# Designing a minibinder against a Sarumanvirus glycosyl hydrolase

How can a small protein grip a surface where charged groups lie among hydrophobic side chains? Covering nonpolar atoms is favorable, but taking water away from a polar group is costly unless it finds a new partner. The target here, a family 32 glycosyl hydrolase from Sarumanvirus (possibly one domain of it), presents such a mixture across its strands, loops and a helix.

Target sequence: MRYHPKPHMKFQQGRWTVRGTCGMQQRPRTTVHRTLDGAIGRVHAMLSANRMVRHPGTGCPRTAAQIREKPHFRPWAGRVQQLDGSYEWETGYEIFYLLGNQSRVRRNFHSTLVEVRRHLMQIETYNARRENERQGNRAVGR

Starting binder, 90 residues: EDYVNLRLTGSDPDTARVVIARGDRRRAATIPELARMAGGVSTAELLERMRRLNRELRRHPFSLTREEMIALLRRNDFAALAEFIERRVR

Co-folded model of the target and the binder:
């Protein structure tokens, strides 16, 4: 069982730093953030990743029916393998969604909430268009 | 599981990188690494070409399959990145 102490956050020389261990990585890492919101986001992503390592969830935490009603998103942190084989931790957000009448829940990852909002709006617009196309096809007899 | 996500991060040619995600797997290559794989092309030029591709991918709300992404990258002259996905994103 992996143990991760709480991440440490401090303000130093006009910048916010976050230090701690994350996921399978046991060596502490420090990240620097210009804003408090950025640092808090990093802390939340590290806590989420460490919870996932202790209690790994596979895939979407919602049913397909719930995702069809509306997409879901959550903070995300995970290992990224570099070309040289080493690992780095990244934080951000993952979304879960369905396209049209497809049954397989899809995943995407974004580094910011701005990108999450943009993508969720695109998904909503796309699904509305596809639903209108299906309704038109049923009205014609197909 | 069959779908991949491509994410371009960073604005500096020397530190920007491409992250490819498939399920829980994440694999990254920096722009300089991709430039070296492509025979030493300019990192600034490669980053700008990657930005244009990323804008095109972001025009659509869906992920591509691994094979669709590889094919897209090849026809847009990103052979090194396509090879990276073939070898490192299983």
């Amino acid at each position: 069982m992996r143990y991760h102490p709480k991440p440490h956050m401090k303000f130093q020389q006009g910048r916010w730093t976050v230090r701690g261990t994350c996921g399978m990585q046991q060596r502490p890492r420090t990240t620097v953030h210009r804003t408090l919101d950025g640092a808090i986001g990093r802390v939340h992503a590290m806590l989420s990743a460490n919870r996932m390592v202790r209690h790994p969830g596979t895939g979407c935490p919602r049913t397909a029916a719930q995702i069809r009603e509306k997409p879901h998103f959550r903070p995300w942190a995970g290992r990224v393998q570099q070309l040289d084989g080493s690992y780095e931790w990244e934080t951000g957000y993952e979304i879960f969604y369905l396209l049209g009448n497809q049954s397989r829940v899809r995943r995407n990852f974004h580094s910011t909430l701005v990108e999450v909002r943009r993508h969720l709006m695109q998904i909503e617009t796309y699904n509305a268009r596809r639903e209108n196309e299906r309704q038109g096809n049923r009205a014609v007899g197909r | 599981e069959d779908y991949v996500n491509l994410r371009l991060t960073g604005s500096d040619p020397d530190t920007a990188r491409v992250v490819i995600a498939r399920g829980d797997r994440r694999r990254a290559a920096t722009i300089p690494e991709l430039a070296r794989m492509a025979g030493g092309v300019s990192t600034a030029e490669l980053l700008e070409r990657m930005r244009r591709l990323n804008r095109e991918l972001r025009r659509h709300p869906f992920s591509l399959t691994r094979e669709e992404m590889i094919a897209l990258l090849r026809r847009n002259d990103f052979a090194a990145l396509a090879e990276f996905i073939e070898r490192r994103v299983r």

All structures and binding effects here are computed, not measured, and may be mistaken. Every mutation is in the binder, and each mutant is made from and compared with the working design, the best one so far.

## 1. Arg27→Thr + Arg88→Lys

Problem: Strand residue Arg27 hydrogen-bonds to and lies against target Gln81. Helix residue Arg88 touches target Leu83 and hydrogen-bonds to its backbone. What happens when both are shortened?

Solution: Predicted binding is greatly reduced, and the starting design stays. The mutant cannot be placed reliably on the target. Lost hydrogen bonds could be responsible, at either position or both.

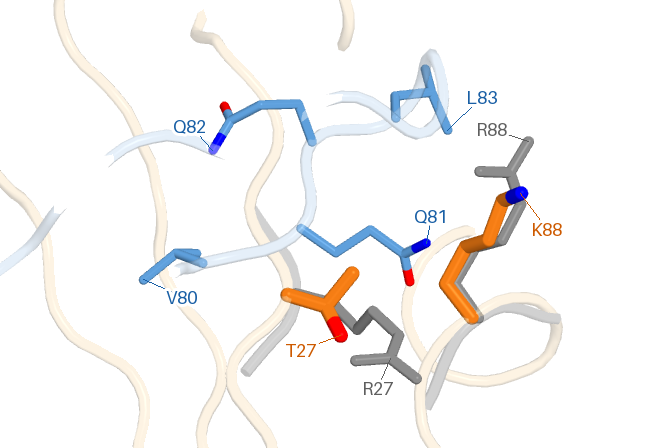
Arg27→Thr + Arg88→Lys near target Val80, Gln81, Gln82 and Leu83, with old side chains gray, new ones orange and target residues blue. Throughout, dashed lines are the polar contacts of just the one model drawn; a bond that most other predictions lack is treated as absent in the text.

## 2. His60→Gln + Leu73→Ala

Problem: Loop residue His60 grazes target Gln122, while helix residue Leu73 has no consistent target contact. Do these peripheral changes matter?

Solution: Predicted binding is improved, and this becomes the working design. Gln60 still only grazes Gln122, and Ala73 makes no consistent contact. Binder Asn5 gains packing against target Phe109, but the contacts do not show which mutation helps, or how.

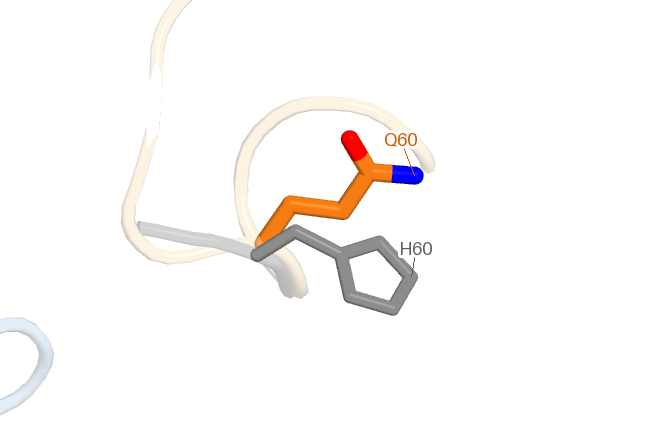
His60→Gln, with no target residue close enough to draw.

## 3. Glu1→Lys + Arg27→Lys

Problem: Terminal Glu1 brushes target Arg104, and Arg27 hydrogen-bonds to target Gln81. What does lysine do at both positions?

Solution: The pair sharply reduces predicted binding and is dropped. No dependable binding arrangement emerges. Lys1 might repel Arg104, and Lys27 keeps its charge but lacks arginine's flat guanidinium group; the two effects cannot be separated here.

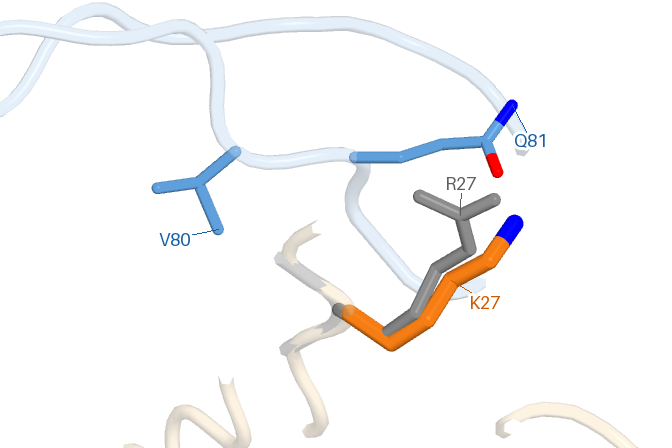
Arg27→Lys, laid onto the earlier design's pose, beside target Val80 and Gln81.

## 4. Ala21→His

Problem: Ala21, in the second strand, rests against target Phe109. How does a ring compare with its methyl group?

Solution: The ring improves predicted binding and is carried forward. His21 touches both target Trp76 and Phe109, probably filling space that alanine leaves open beside these aromatic residues. Binder Arg7 gains a hydrogen bond to target Ser111. Binder Arg26 gains one to the backbone of target Arg79, while losing its salt bridge to target Glu94 and its close approach to the like-charged target Arg107.

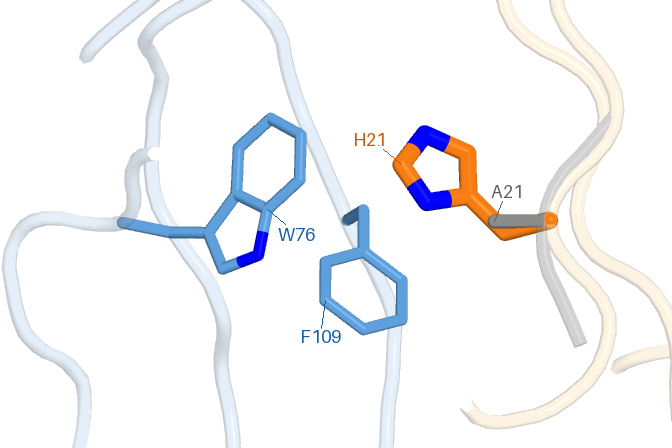
Ala21→His with target Trp76 and Phe109.

## 5. Arg27→Ala

Problem: Arg27, in the third strand, lies along target Gln81 and hydrogen-bonds to it. What follows from trimming it to a methyl group?

Solution: Predicted binding is greatly reduced, so arginine stays. Ala27 only skims target Val80 and Gln81. This single mutation suggests that arginine's reach and hydrogen bonding matter, which also fits mutants 1 and 3.

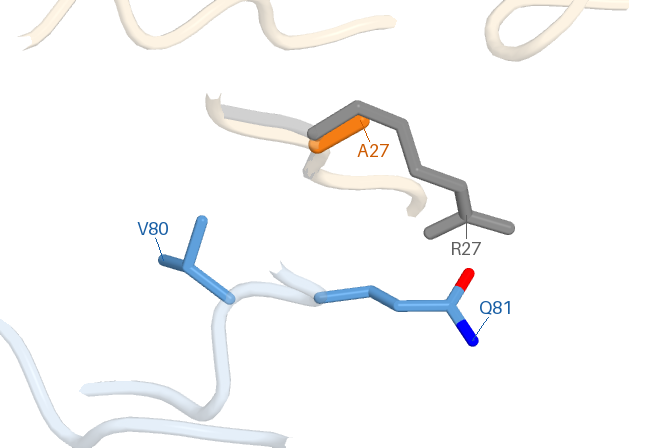
Arg27→Ala beside target Val80 and Gln81.

## 6. Glu1→Gln + Ala28→Lys

Problem: The backbone of Glu1 now hydrogen-bonds to target Arg104. Strand residue Ala28 pairs backbone to backbone with target Gln81 and Leu83. Do the side chains matter at such positions?

Solution: A large reduction in predicted binding rules this pair out, and its position on the target is uncertain. Lysine may crowd the paired strands, though a contribution from Gln1 cannot be excluded.

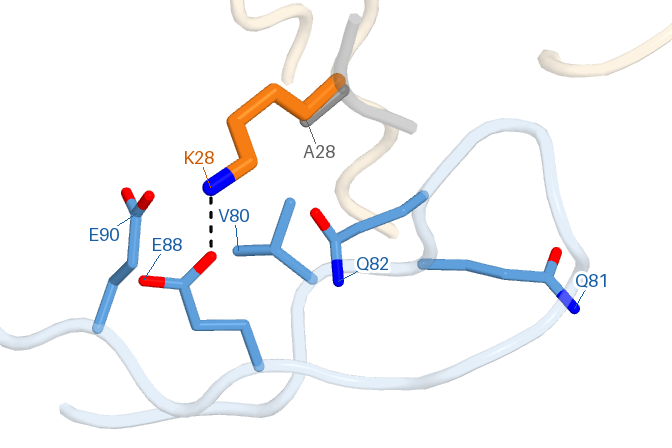
Ala28→Lys with target Val80, Gln81, Gln82, Glu88 and Glu90.

## 7. Val19→Ile + Arg88→Leu

Problem: Val19, in the second strand, touches target Val80. Arg88 both packs against and hydrogen-bonds to target Leu83. How do more hydrophobic replacements fare?

Solution: Predicted binding is reduced, and neither is kept. Ile19 touches target Glu90 as well as Val80, while binder Arg7 loses its salt bridge to Glu90. Leu88 hardly reaches Leu83, and its side chain cannot hydrogen-bond. Either polar loss could explain the result.

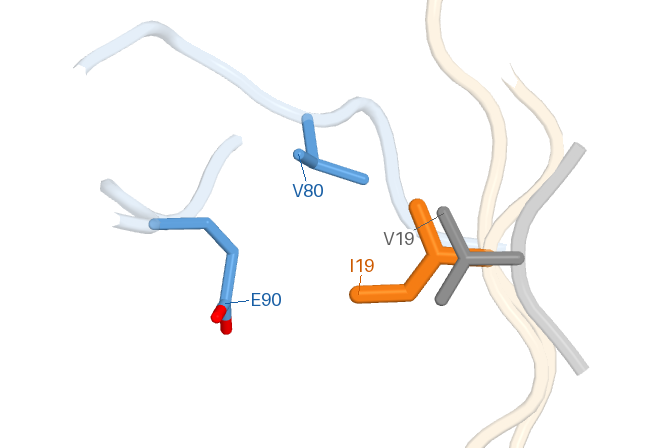
Val19→Ile near target Val80 and Glu90.

## 8. Arg59→Tyr

Problem: Arg59, in the second helix, hydrogen-bonds through its backbone to target Gln122. What does an aromatic side chain do here?

Solution: Tyrosine reduces predicted binding and is set aside. It makes no lasting target contact. Nearby, binder Pro61 loses its packing against target Leu99, and the backbone hydrogen bond to target Tyr97 passes from Pro61 to binder Ser63. The loop probably shifts into a poorer fit.

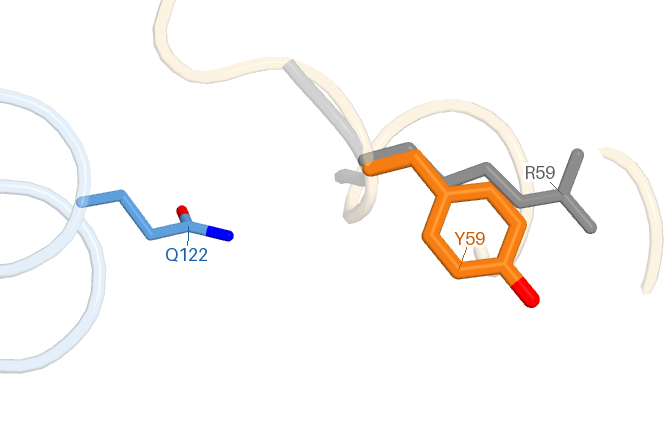
Arg59→Tyr beside target Gln122.

## 9. Phe62→Tyr + Phe84→Lys

Problem: Loop residue Phe62 leans on target Leu99, and helix residue Phe84 on target Leu83. What happens when both become more polar?

Solution: Predicted binding is strongly reduced, and both phenylalanines stay. The complex is too uncertain for its contacts to be read. A hydroxyl or a charge may be costly against leucine, but neither mutation is tested alone.

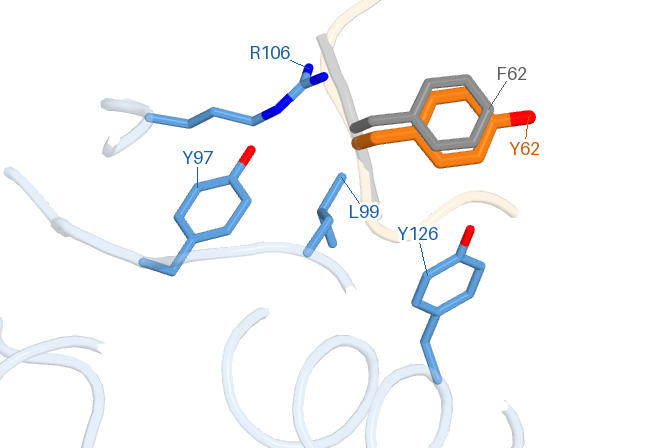
Phe62→Tyr among target Tyr97, Leu99, Arg106 and Tyr126.

## 10. Ala28→Tyr

Problem: Ala28 shares backbone hydrogen bonds with target Gln81 and Leu83. What is the effect of a large, uncharged ring?

Solution: It greatly reduces predicted binding, so alanine remains. The mutant settles into no reliable placement. Together with mutant 6, this suggests limited room: a bulky side chain can obstruct strand pairing even though the hydrogen bonds belong to the backbone.

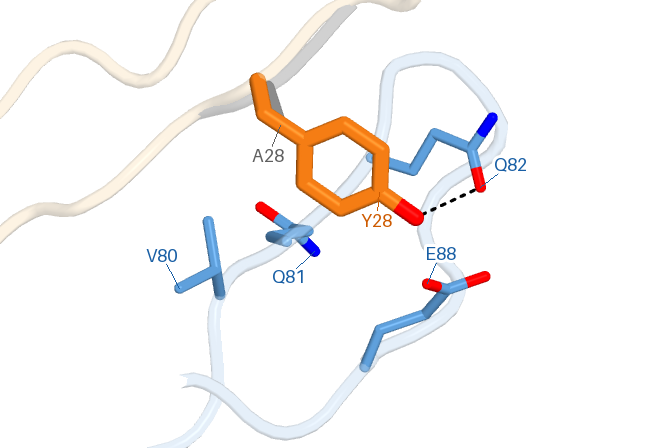
Ala28→Tyr with target Val80, Gln81, Gln82 and Glu88.

## 11. Val19→Gln

Problem: Val19 makes a nonpolar contact with target Val80. How does a longer, polar side chain compare?

Solution: Predicted binding is reduced, and valine is retained. Gln19 leaves Val80 to touch and hydrogen-bond to target Glu90, and binder Arg7 loses its salt bridge there. Binder Asn5 also loses packing against target Phe109, and binder Ser63 its hydrogen bond to target Asn108. Like isoleucine, glutamine may intrude on the pairing of Arg7 with Glu90.

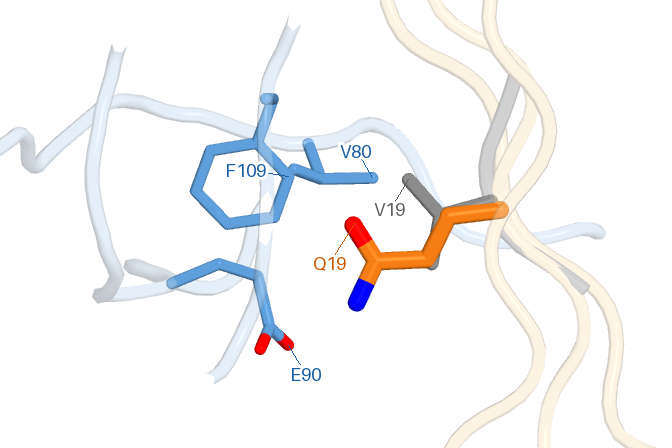
Val19→Gln near target Val80, Glu90 and Phe109.

## 12. Asp24→Ala

Problem: Loop residue Asp24 forms a salt bridge with target Arg107. What happens without its carboxylate?

Solution: Removing it reduces predicted binding, so aspartate stays. Ala24 has no persistent target contact. The negative charge probably earns its place by complementing the arginine.

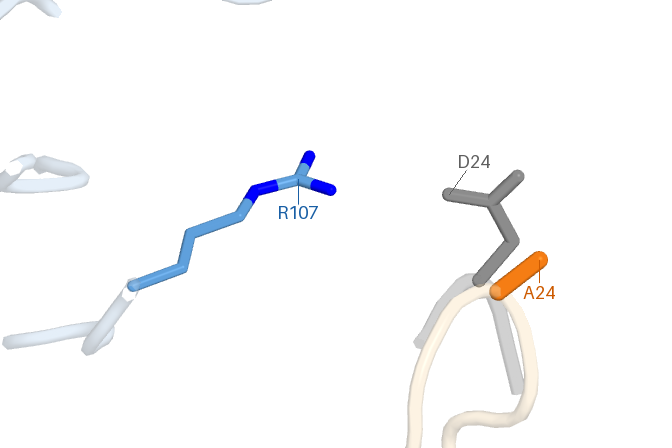
Asp24→Ala beside target Arg107.

## 13. Arg58→Trp

Problem: Helix residue Arg58 forms a salt bridge with target Glu115 but lies against the positively charged target Arg118. Its backbone hydrogen-bonds to target Gln122. How does tryptophan fare?

Solution: Predicted binding is essentially unchanged, and the working design stands. Trp58 keeps the backbone bond and spreads over target His110, Glu115, Arg118, His119 and Gln122. Added packing and relief from repulsion may roughly offset the lost salt bridge.

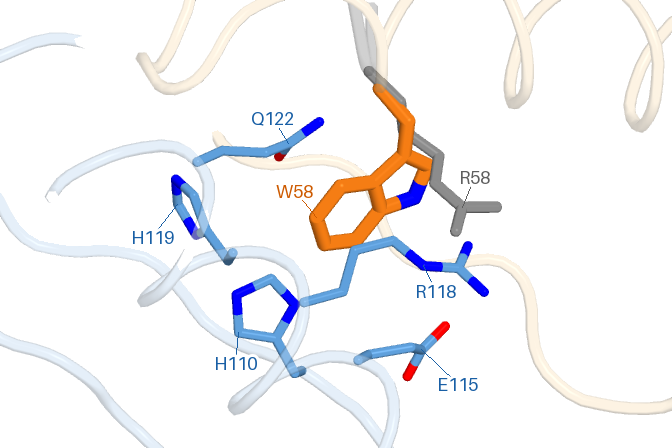
Arg58→Trp with target His110, Glu115, Arg118, His119 and Gln122.

## 14. Glu33→Ala + Arg58→Lys

Problem: Glu33, in the first helix, touches target Leu83, while Arg58 contacts target Glu115, Arg118 and Gln122. What does shortening both do?

Solution: It leaves predicted binding about the same, and the pair is not adopted. Ala33 only brushes Leu83. Lys58 loses the salt bridge but stays against Arg118 and keeps the backbone bond to Gln122. Neither weakened contact seems essential, although opposing effects could cancel.

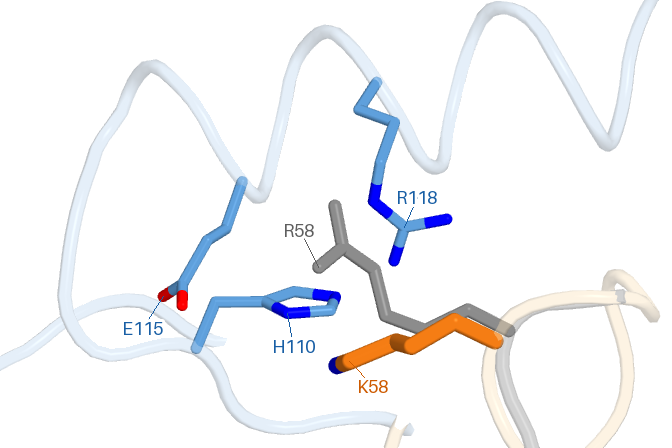
Arg58→Lys near target His110, Glu115 and Arg118.

## 15. Asn5→Gln + Arg26→Gln

Problem: Asn5, in the first strand, touches target Asn108 and Phe109 and hydrogen-bonds to the latter's backbone. Arg26, in the third, touches target Trp76, Gly78 and Val80, bonds to the backbone of target Arg79, and pairs backbones with target Gln81. What do two glutamines bring?

Solution: Predicted binding is improved, and both enter the working design. Gln5 repeats asparagine's contacts. Gln26 keeps Trp76, Val80 and the backbone pairing but gives up Gly78 and Arg79, and binder Arg7 loses packing against target His110. These contacts do not explain the gain. Removing a positive charge near an arginine-rich surface may help, but either mutation could be responsible.

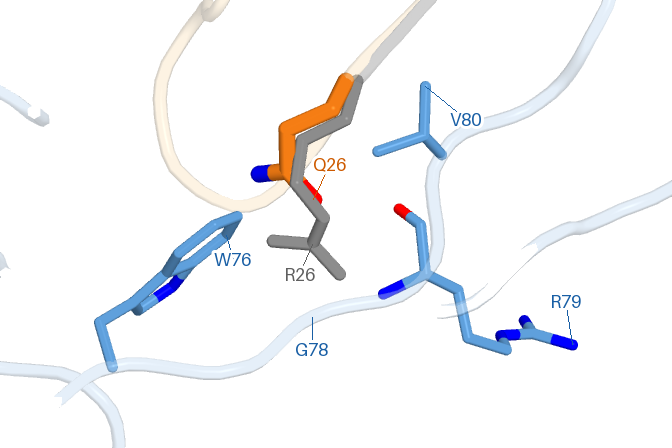
Arg26→Gln with target Trp76, Gly78, Arg79 and Val80.

## 16. Glu1→Ala + Arg58→Thr

Problem: Glu1 bonds through its backbone to target Arg104. Arg58 meets target Glu115 and Arg118 with its side chain and target Gln122 with its backbone. What if both become small and neutral?

Solution: Predicted binding is little changed, so the working design stays. Both backbone bonds survive, though Thr58 loses Glu115 and Arg118. Hydrogen bonds from binder Arg17 to target Gln82 and from binder Arg59 to Gln122 also disappear. Positions 1 and 58 may contribute mainly through their backbones.

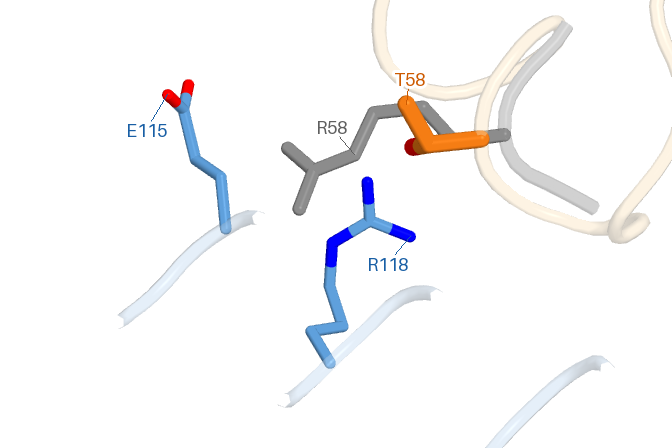
Arg58→Thr beside target Glu115 and Arg118.

## 17. Glu33→Ala

Problem: Glu33 rests against target Leu83. What does this mutation do on its own?

Solution: With predicted binding practically unchanged, glutamate is kept. Ala33 scarcely touches Leu83, and binder Asp24 gains a contact with target Gly57. In agreement with mutant 14, the Glu33 side chain appears to add little.

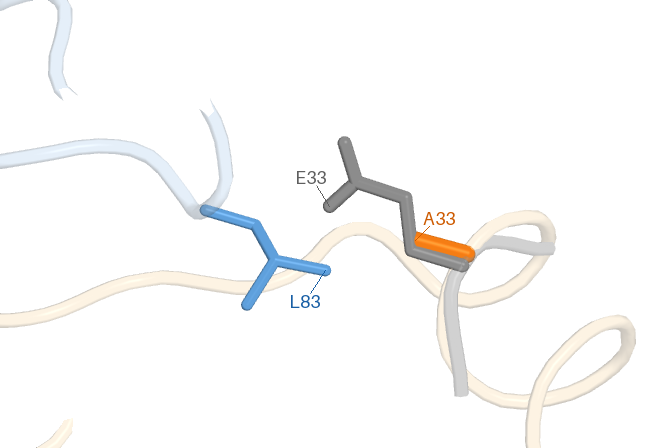
Glu33→Ala beside target Leu83.

## 18. Arg7→Ser

Problem: Arg7, in the first strand, forms a salt bridge with target Glu90, lies against target Phe109 and hydrogen-bonds to target Ser111. How does a small polar residue compare?

Solution: Serine greatly reduces predicted binding and is rejected. The mutant has no well-defined position on the target. Serine is uncharged and probably too short to link these partners. The importance of Arg7 also fits mutants 7 and 11, which lose its salt bridge.

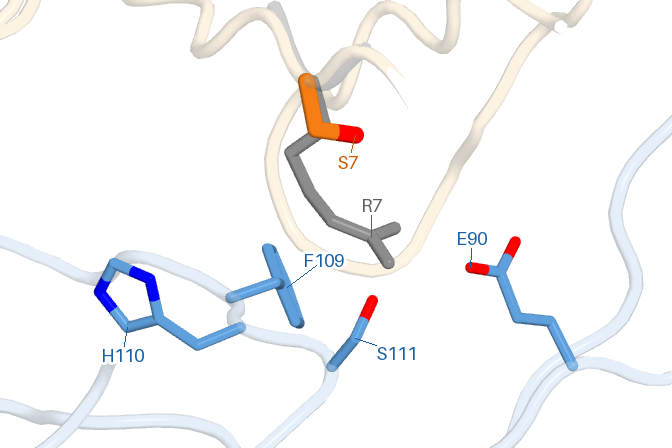
Arg7→Ser, laid onto the earlier design's pose, with target Glu90, Phe109, His110 and Ser111.

## 19. Arg17→Ile

Problem: Arg17, in the second strand, hydrogen-bonds to target Gln82 and forms salt bridges with target Glu88 and Glu90. What happens with isoleucine, a nonpolar residue common in strands?

Solution: Predicted binding is reduced, and arginine remains. Ile17 makes no consistent target contact. This acidic patch likely favors a long, positively charged partner.

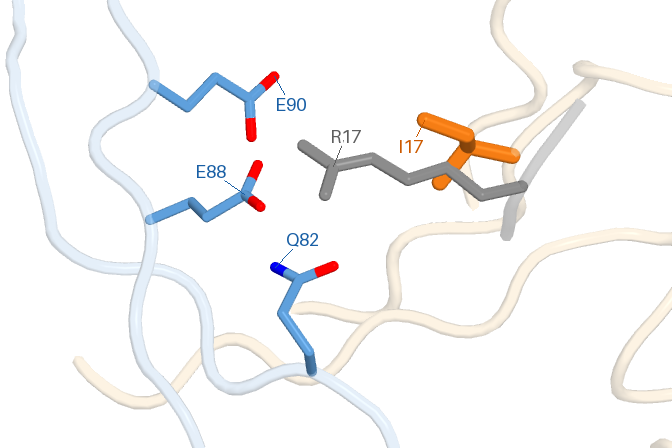
Arg17→Ile near target Gln82, Glu88 and Glu90.

## The resulting design

The best design is mutant 15, which carries Asn5→Gln + Ala21→His + Arg26→Gln + His60→Gln + Leu73→Ala. Its predicted binding is greatly improved over the start, and its interface is modelled with confidence.

Final binder sequence: EDYVQLRLTGSDPDTARVVIHRGDRQRAATIPELARMAGGVSTAELLERMRRLNRELRRQPFSLTREEMIALARRNDFAALAEFIERRVR

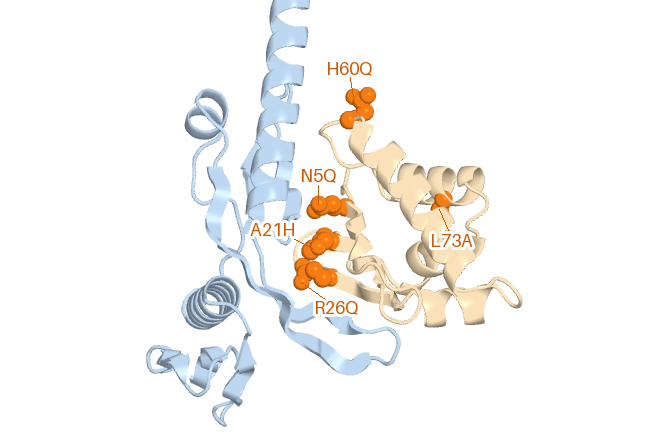
The whole final complex, with the target pale blue, the binder pale orange and side chains that differ from the start as orange spheres.

## What this target wants from a binder

The predictions favor a binder strand paired with the backbone of target Gln81 and Leu83, carrying arginine at position 27 and a small residue, alanine, at 28. They also favor matched charges: binder Arg7 against target Glu90, binder Arg17 against target Glu88 and Glu90, and binder Asp24 against target Arg107.

For packing, they favor histidine over alanine at binder position 21, beside target Trp76 and Phe109, and compact valine at 19. Binder Gln5 with Gln26, and Gln60 with Ala73, are supported only as pairs. Binder Phe62, Phe84 and Arg88 seem worth keeping against the target's leucines, although none is changed alone. Binder positions 33 and 58, and probably 1, are more tolerant.

The changes to avoid in the binder, by these predictions, are shortening Arg7 or Arg27, removing the charge at 17 or 24, adding bulk at 19 or 28, and placing tyrosine at 59, next to the loop that seats Pro61 against the target's helix.